The starting design is a minibinder of three helices, set against an ATP-dependent zinc protease from Verrucomicrobiales.

Target sequence: MRRIFKAVPEAVEASSQEAAASLGLPWRGTGMPRLVIGRREWISLPDLGVSPLNAKTDSGARSSSIHAENVTLSEDEKSVRFTTLNHYNEEIACEAPVVRIGKVRSSTGRARRRIFIETTAVLPGGFSWTILVSLANRSEMLCPMLLGRRALSGFFLIDPQGAHLLGQRRHLPGEKK

Starting design: DESEEIFSMMRQIIARLDAGEKLTAAQQNFFMELVFDLFMRGADEAEAQELQRQFMRKIAKQQ

The predicted pose of the binder on its target:
């Protein structure tokens, strides 16, 4: 069985009850389960063709990010092409739908565009979900993929001493055993 | 059944977004808890994924 935490704290249950009530919806009872993940987890991004990635879980970041180079928006700005590296340092050409383009000023005052894409993430054991990921140059980072709070909320509890708690990279769908 | 009840709740939340309502962080988290509940029940993965994708797109566009 996957590492499931089945007895969430009472405060989490109370928050869920309150949210349901505020939406005029029934609350379905106790035992809102969570997967326990480490500071690092193997993931696959199958719609991008990127596998495996050694992702960092980061509760201090709101948004997820992925290393991207050679970034080119389509003419209608509905899609973007870029390249990234998987864990084996293989260069992967990717294309993804653009969900949002933001602007961020650097400390030097130069405005930069920040492109957010939508893609599917898959964990060992098969849990998959849609994430929003910003494209960033992470060439100087040891971890080219970061999962932020938006990607983690509702699904996970982080054990900061753990790594690869859901399984090894060979357990990702499509990996050779 | 219980899975269909969960799908109905997800659609009602999406309808609020379509009507222009902004959801609090707790309300957004509640939607994600419903997604995971469906996963744990082994419900129709394709429908759950599509509803989550719609939700995420709509939330992202409100930012």
């Amino acid at each position: 069985m996957r590492r499931i935490f089945k007895a969430v704290p009472e405060a989490v249950e109370a928050s869920s009850q309150e949210a349901a009530a505020s939406l005029g919806l029934p609350w379905r009872g106790t035992g809102m389960p969570r997967l326990v993940i480490g500071r690092r987890e193997w993931i696959s991004l199958p719609d991008l063709g990127v596998s495996p990635l050694n992702a960092k879980t980061d509760s201090g970041a709101r948004s997820s990010s992925i290393h991207a180079e050679n970034v080119t928006l389509s003419e209608d700005e509905k899609s973007v092409r870029f390249t990234t590296l998987n864990h084996y340092n293989e260069e992967i050409a990717c294309e993804a739908p653009v969900v949002r383009i933001g602007k961020v000023r650097s400390s030097t005052g130069r405005a930069r565009r920040r492109i957010f894409i939508e893609t599917t993430a898959v964990l060992p054991g098969g849990f998959s979900w849609t994430i929003l990921v910003s494209l960033a140059n992470r060439s100087e980072m040891l971890c080219p993929m970061l999962l932020g709070r938006r990607a983690l909320s509702g699904f996970f509890l982080i054990d900061p001493q753990g790594a690869h708690l859901l399984g090894q990279r060979r357990h990702l769908p499509g990996e050779k055993k | 059944d219980e899975s269909e009840e969960i799908f109905s709740m997800m659609r009602q939340i999406i309808a609020r977004l379509d009507a222009g309502e902004k959801l609090t962080a707790a309300q957004q988290n509640f939607f994600m808890e419903l997604v995971f509940d469906l996963f744990m029940r082994g419900a129709d993965e394709a429908e759950a994924q599509e509803l989550q994708r719609q939700f995420m797109r709509k939330i992202a566009k409100q930012q």

The first helix rests on target Leu23, Leu25 and Arg28. The second lays binder Phe30 against target Ala19, Ala20 and Leu23, and binder Phe36 against target Phe127 and Phe155. The third runs along target Glu118, Thr130 and Leu132.

All structures and effects here are computed by prediction, and none is measured. Each mutant is compared with the parent sequence, meaning the best design so far, and replacements are always in the binder.

## Positions 2, 33 and 39

What is the expected effect of Glu2 to Asp, Glu33 to Ile and Phe39 to Ser?

Result: Binding is expected to diminish greatly. Asp2 loses the salt bridge to target Arg28. Ile33 gives up a hydrogen bond to target Ser16 and a salt bridge to Arg34, packing against Trp27 and Gly154 instead. Ser39 still meets target Phe127, but offers far less greasy surface. The blame cannot be divided among them.

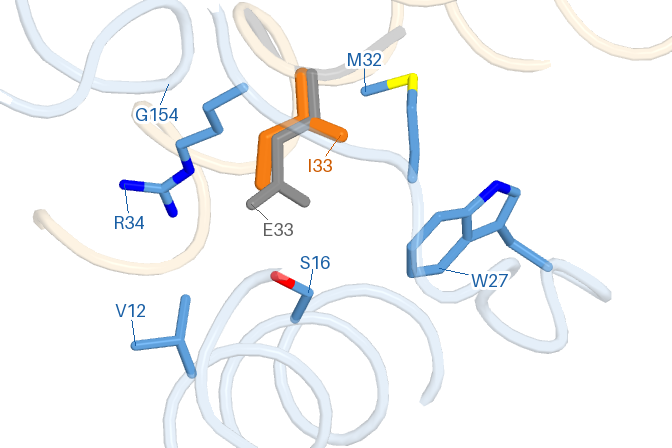
Glu33 to Ile near target Ser16, Trp27 and Arg34, with the old side chain gray, the new one orange and target residues blue. The close-ups each come from a single predicted structure, whose polar contacts are dashed; the description keeps to bonds found in a majority of the models.

## Position 25

What is the verdict on Ala25 to Glu: tighter, looser or the same?

Result: Predicted tighter. Alanine has no lasting contact, whereas glutamate forms salt bridges with target Arg62 and Arg149. Its negative charge probably suits this positive patch. The mutant becomes the parent sequence.

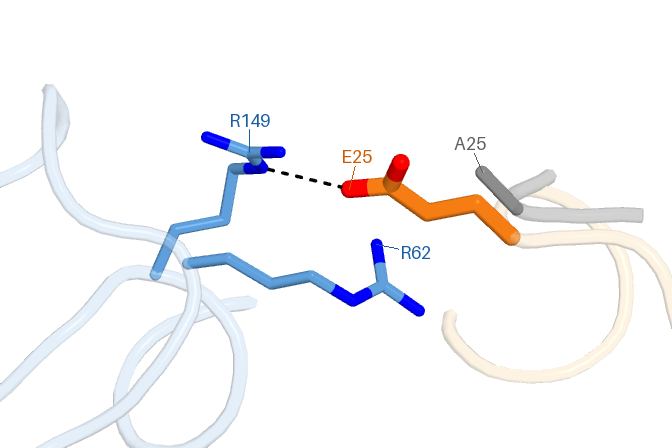
Ala25 to Glu beside target Arg62 and Arg149.

## Position 33

Is the Glu33 to Arg mutant predicted to be the better binder?

Result: No, predicted comparable. The links to target Ser16 and Arg34 disappear, but arginine finds a salt bridge with target Glu13. The new partner may offset the loss. The parent sequence stays.

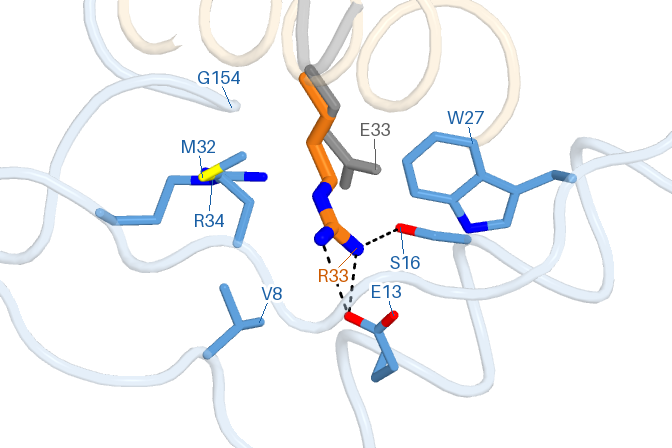
Glu33 to Arg near target Glu13, Ser16 and Arg34.

## Position 16

Is binding worse or better with Arg16 to Met?

Result: Much worse, by prediction. Both side chains pack against target Leu23, but only arginine can donate a hydrogen bond to its backbone. That bond may anchor the first helix. Farther away, binder Glu25 also loses its salt bridge to target Arg149.

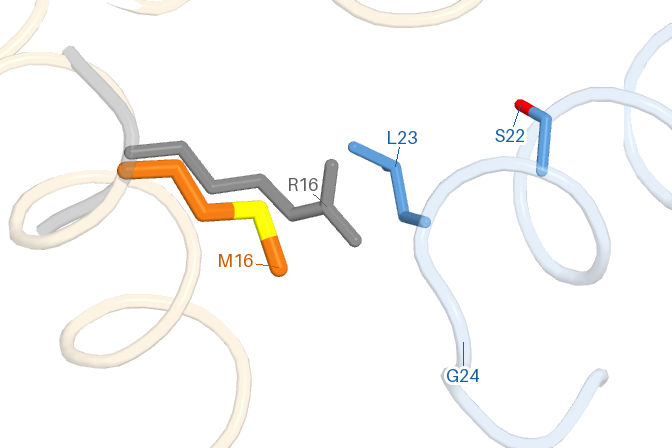
Arg16 to Met beside target Ser22, Leu23 and Gly24.

## Positions 2, 30 and 60

Are Glu2 to Leu, Phe30 to Arg and Ala60 to Leu cause for hope or worry?

Result: Worry, as predicted binding falls sharply. The model cannot place this mutant reliably, so its contacts are unknown. In the parent sequence, Glu2 pairs with target Arg28, Phe30 rests on Ala20 and Leu23, and Ala60 meets Val99 and Leu132. A charge on the greasy patch or extra bulk at 60 could be responsible.

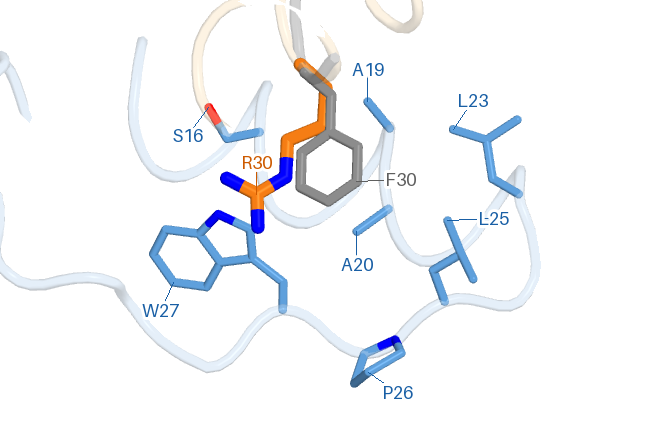
Phe30 to Arg near target Ala20 and Leu23, with the mutant laid onto the earlier design's pose.

## Positions 25, 53 and 59

What should we expect from Glu25 to Asp, Arg53 to Ile and Ile59 to Lys?

Result: A large drop in predicted binding, with no dependable placement. Aspartate shortens the reach toward target Arg62 and Arg149, and isoleucine cannot keep Arg53's salt bridge to target Glu118. Lysine puts a positive charge where Ile59 grazes target Arg150. Any of these might contribute.

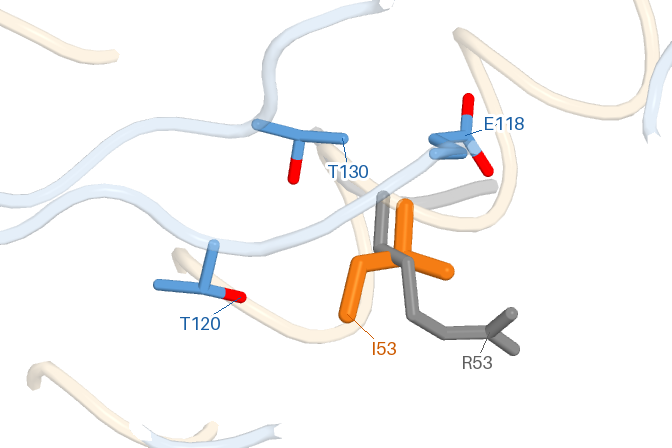
Arg53 to Ile near target Glu118, Thr120 and Thr130.

## Positions 23, 33 and 56

Do Leu23 to Ala, Glu33 to Asp and Met56 to Lys make binding tighter, looser or the same?

Result: Predicted far looser, and the binding position is uncertain. Binder Leu23 only brushes target Leu23 in the parent sequence, while Glu33 holds target Ser16 and Arg34. Met56 lies against target Thr130, Leu132 and Arg150, a plausibly poor setting for a positive lysine, though that replacement is not tested alone.

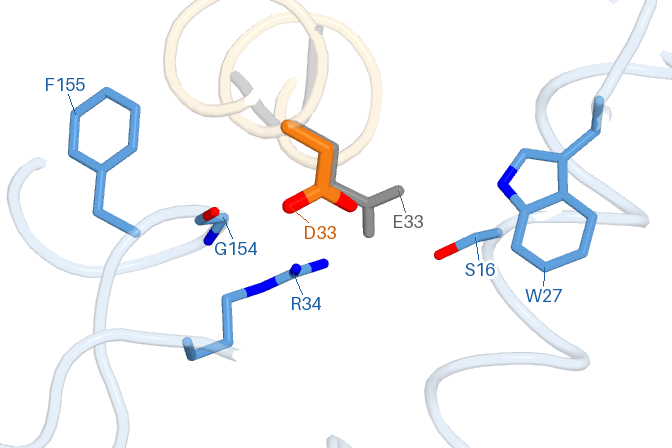
Glu33 to Asp near target Ser16 and Arg34, with the mutant laid onto the earlier design's pose.

## Position 2, glycine

Is the Glu2 to Gly mutant predicted to bind better?

Result: No, about equally. Glycine loses both the packing and the salt bridge with target Arg28. This pairing, at the binder's tip, apparently adds little. The parent sequence is kept.

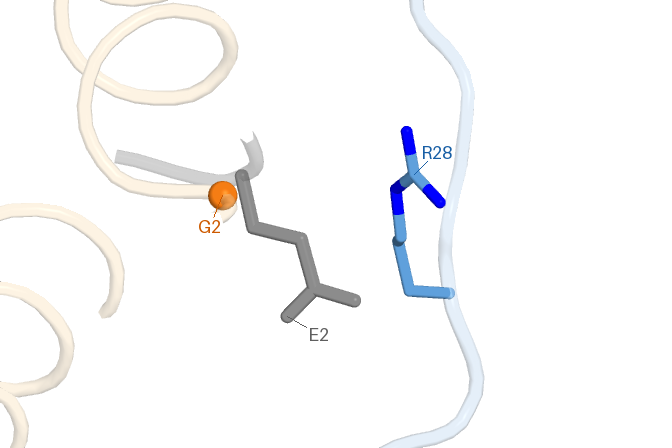
Glu2 to Gly beside target Arg28.

## Position 2, alanine

Is binding worse or better with Glu2 to Ala?

Result: Neither; it is predicted to be about unchanged. Alanine also lets go of target Arg28, and Glu2 is retained. This suggests that the earlier losses involving position 2 came mainly from the accompanying replacements.

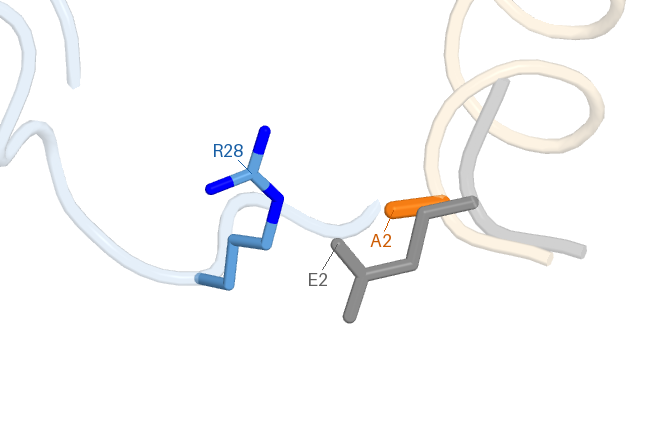
Glu2 to Ala beside target Arg28.

## Positions 25, 33 and 56

Should we welcome or fear Glu25 to Gln, Glu33 to Asp and Met56 to Leu?

Result: Binding is predicted to worsen greatly. Neutral Gln25 loses the salt bridges and only skims target Arg62. Asp33 keeps the links to target Ser16 and Arg34, while Leu56 keeps Thr130 and Leu132 but loses Arg150. The missing charge at 25 is a likely contributor, given the earlier gain from glutamate alone.

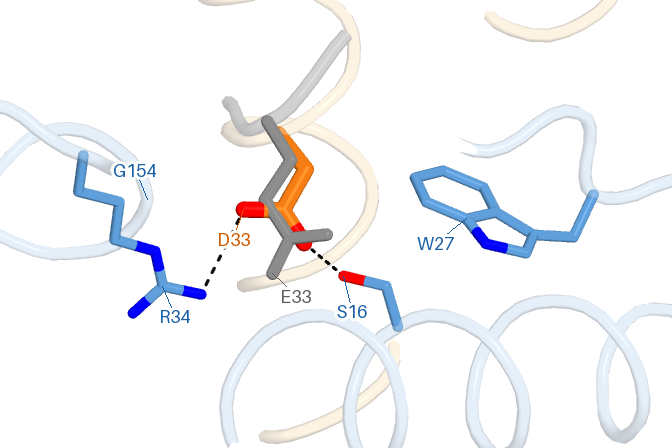
Glu33 to Asp near target Ser16, Trp27 and Arg34.

## Positions 16, 53 and 60

How are Arg16 to Pro, Arg53 to Asn and Ala60 to Ser expected to affect binding?

Result: They are expected to weaken it severely, and no trustworthy complex emerges. Proline cannot supply Arg16's hydrogen bond to target Leu23 and tends to break helices. Asparagine lacks the charge to pair with target Glu118, and serine adds polarity near target Val99 and Leu132. Their separate effects are unknown.

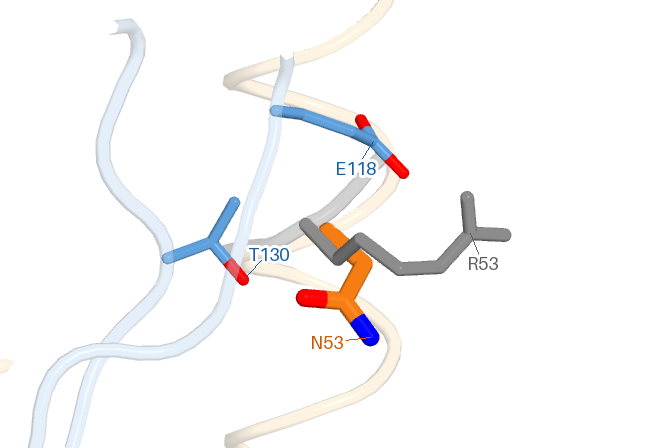
Arg53 to Asn near target Glu118 and Thr130, with the mutant laid onto the earlier design's pose.

## Positions 30, 37 and 49

Tighter, looser or the same with Phe30 to Leu, Asp37 to Trp and Gln49 to Leu?

Result: Predicted about the same. Leu30 keeps target Ala20, loses Leu23 and gains Ala19 and Trp27, so the patch stays under a nonpolar side chain. Trp37 packs against target Met32, as aspartate does. Leu49 trades a hydrogen bond to target Ser128 for packing on Trp129. None is carried forward.

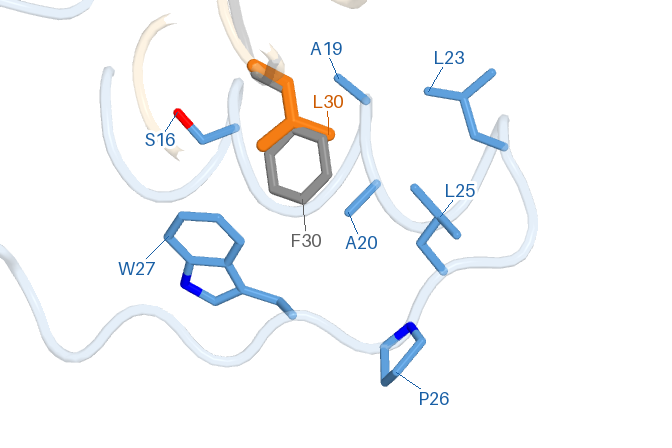
Phe30 to Leu among target Ala19, Ala20, Leu23 and Trp27.

## Positions 32, 60 and 63

Do Met32 to Asn, Ala60 to Gly and Gln63 to Asp give a better predicted binder?

Result: Yes, predicted better. Asn32 keeps methionine's contact with target Phe155, adds Gly154 and hydrogen bonds to the Ser153 backbone. Gly60 exchanges packing on target Val99 and Leu132 for a backbone hydrogen bond to Arg100. Asp63 stays against target Arg100 and gains a salt bridge to Arg150. The added polar links may together explain the gain, and all three replacements enter the parent sequence.

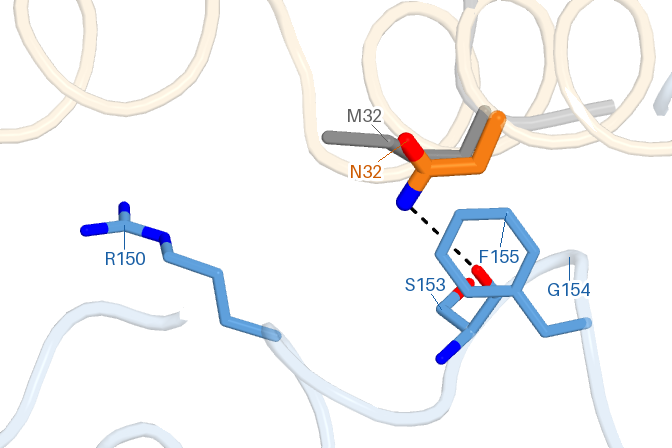
Met32 to Asn beside target Ser153, Gly154 and Phe155.

## Position 61

Is binding worse or better with Lys61 to Phe?

Result: Neither, according to the prediction. Lysine packs against target Val99, while phenylalanine only grazes Val99 and Arg100. The ring seems to find no pocket to fill, and the parent sequence stands.

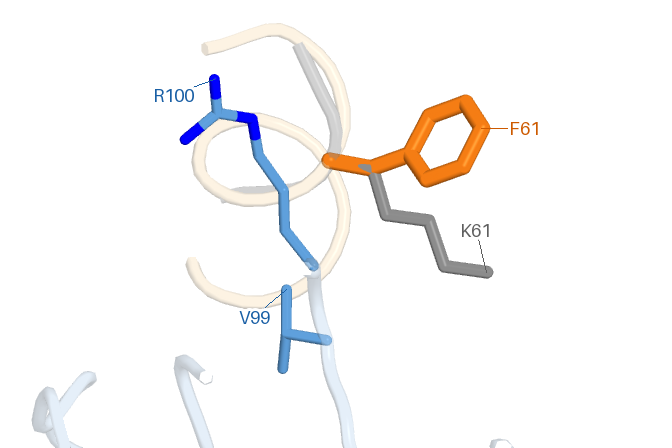
Lys61 to Phe near target Val99 and Arg100.

## Position 56

Is Met56 to Arg grounds for optimism or concern?

Result: Concern, since binding is predicted to worsen. Arginine keeps methionine's packing on target Thr130 and Leu132 and adds Ile131, but brings its positive charge close to target Arg150. Repulsion probably outweighs the extra contact, so Met56 stays.

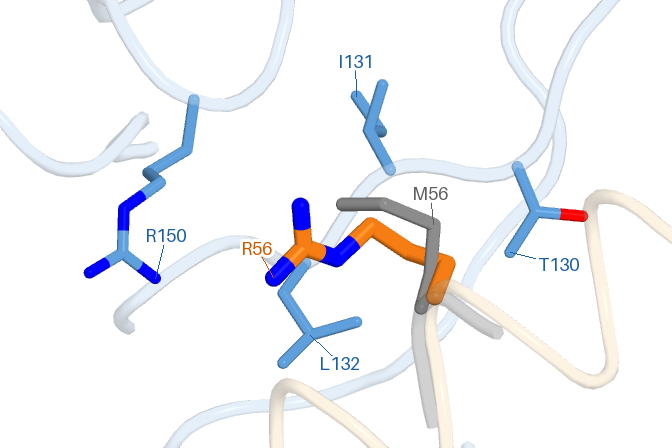
Met56 to Arg near target Thr130, Leu132 and Arg150.

## Positions 28, 36 and 61

What is the expected effect of Gln28 to Glu, Phe36 to Tyr and Lys61 to Ala?

Result: They are expected to enhance binding. Where glutamine only brushes target Arg150, Glu28 forms salt bridges with Arg62 and Arg150. Tyr36 keeps the ring packing on target Phe127 and Phe155 and adds hydrogen bonds to the backbone of Pro33 and Leu35. Ala61 makes only faint contact with target Val99 and Arg100. The new polar links plausibly help, though none is isolated, and all three replacements are kept.

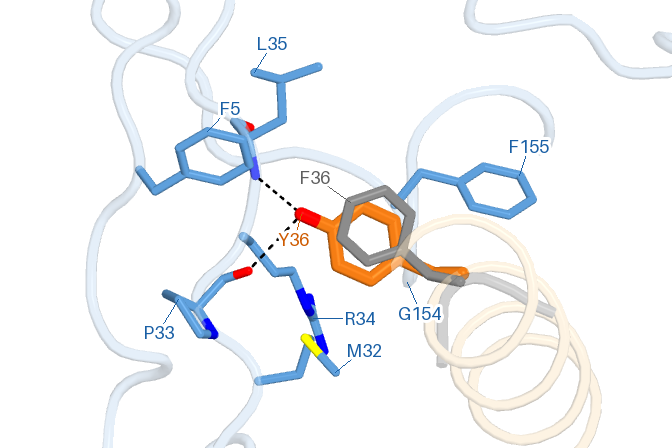
Phe36 to Tyr near target Pro33, Leu35 and Phe155.

## What this target wants

That last mutant is the best overall, with a confidently modelled interface and far better predicted binding than the start. It carries Glu25, Glu28, Asn32, Tyr36, Gly60, Ala61 and Asp63.

Final design: DESEEIFSMMRQIIARLDAGEKLTEAQENFFNELVYDLFMRGADEAEAQELQRQFMRKIGAQD

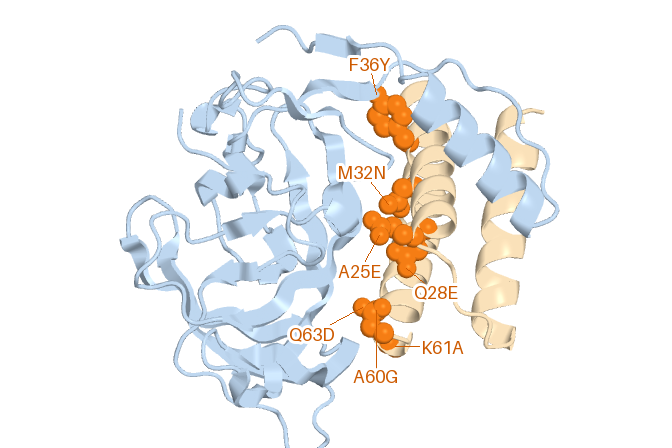
The final complex, with the target pale blue, the binder pale orange and side chains that differ from the start as orange spheres.

The predictions favor acidic side chains facing target Arg62, Arg149 and Arg150. Glutamate at binder position 25 has the clearest support, while Glu28 and Asp63 arrive in improved combinations. They also favor reaching the target's backbone with hydrogen bonds: Arg16 is supported by a single replacement, and Asn32, Tyr36 and Gly60 only as parts of groups.

The favored design keeps nonpolar side chains at binder positions 30 and 56, an aromatic ring at 36, and Arg53 and Arg57 opposite target Glu118. Positions 2 and 61 appear tolerant, and position 33 accepts either glutamate or arginine, each with its own partner. The predictions argue against giving up the hydrogen bond from Arg16, removing the charge at 25, or placing a positive side chain at 56 beside target Arg150.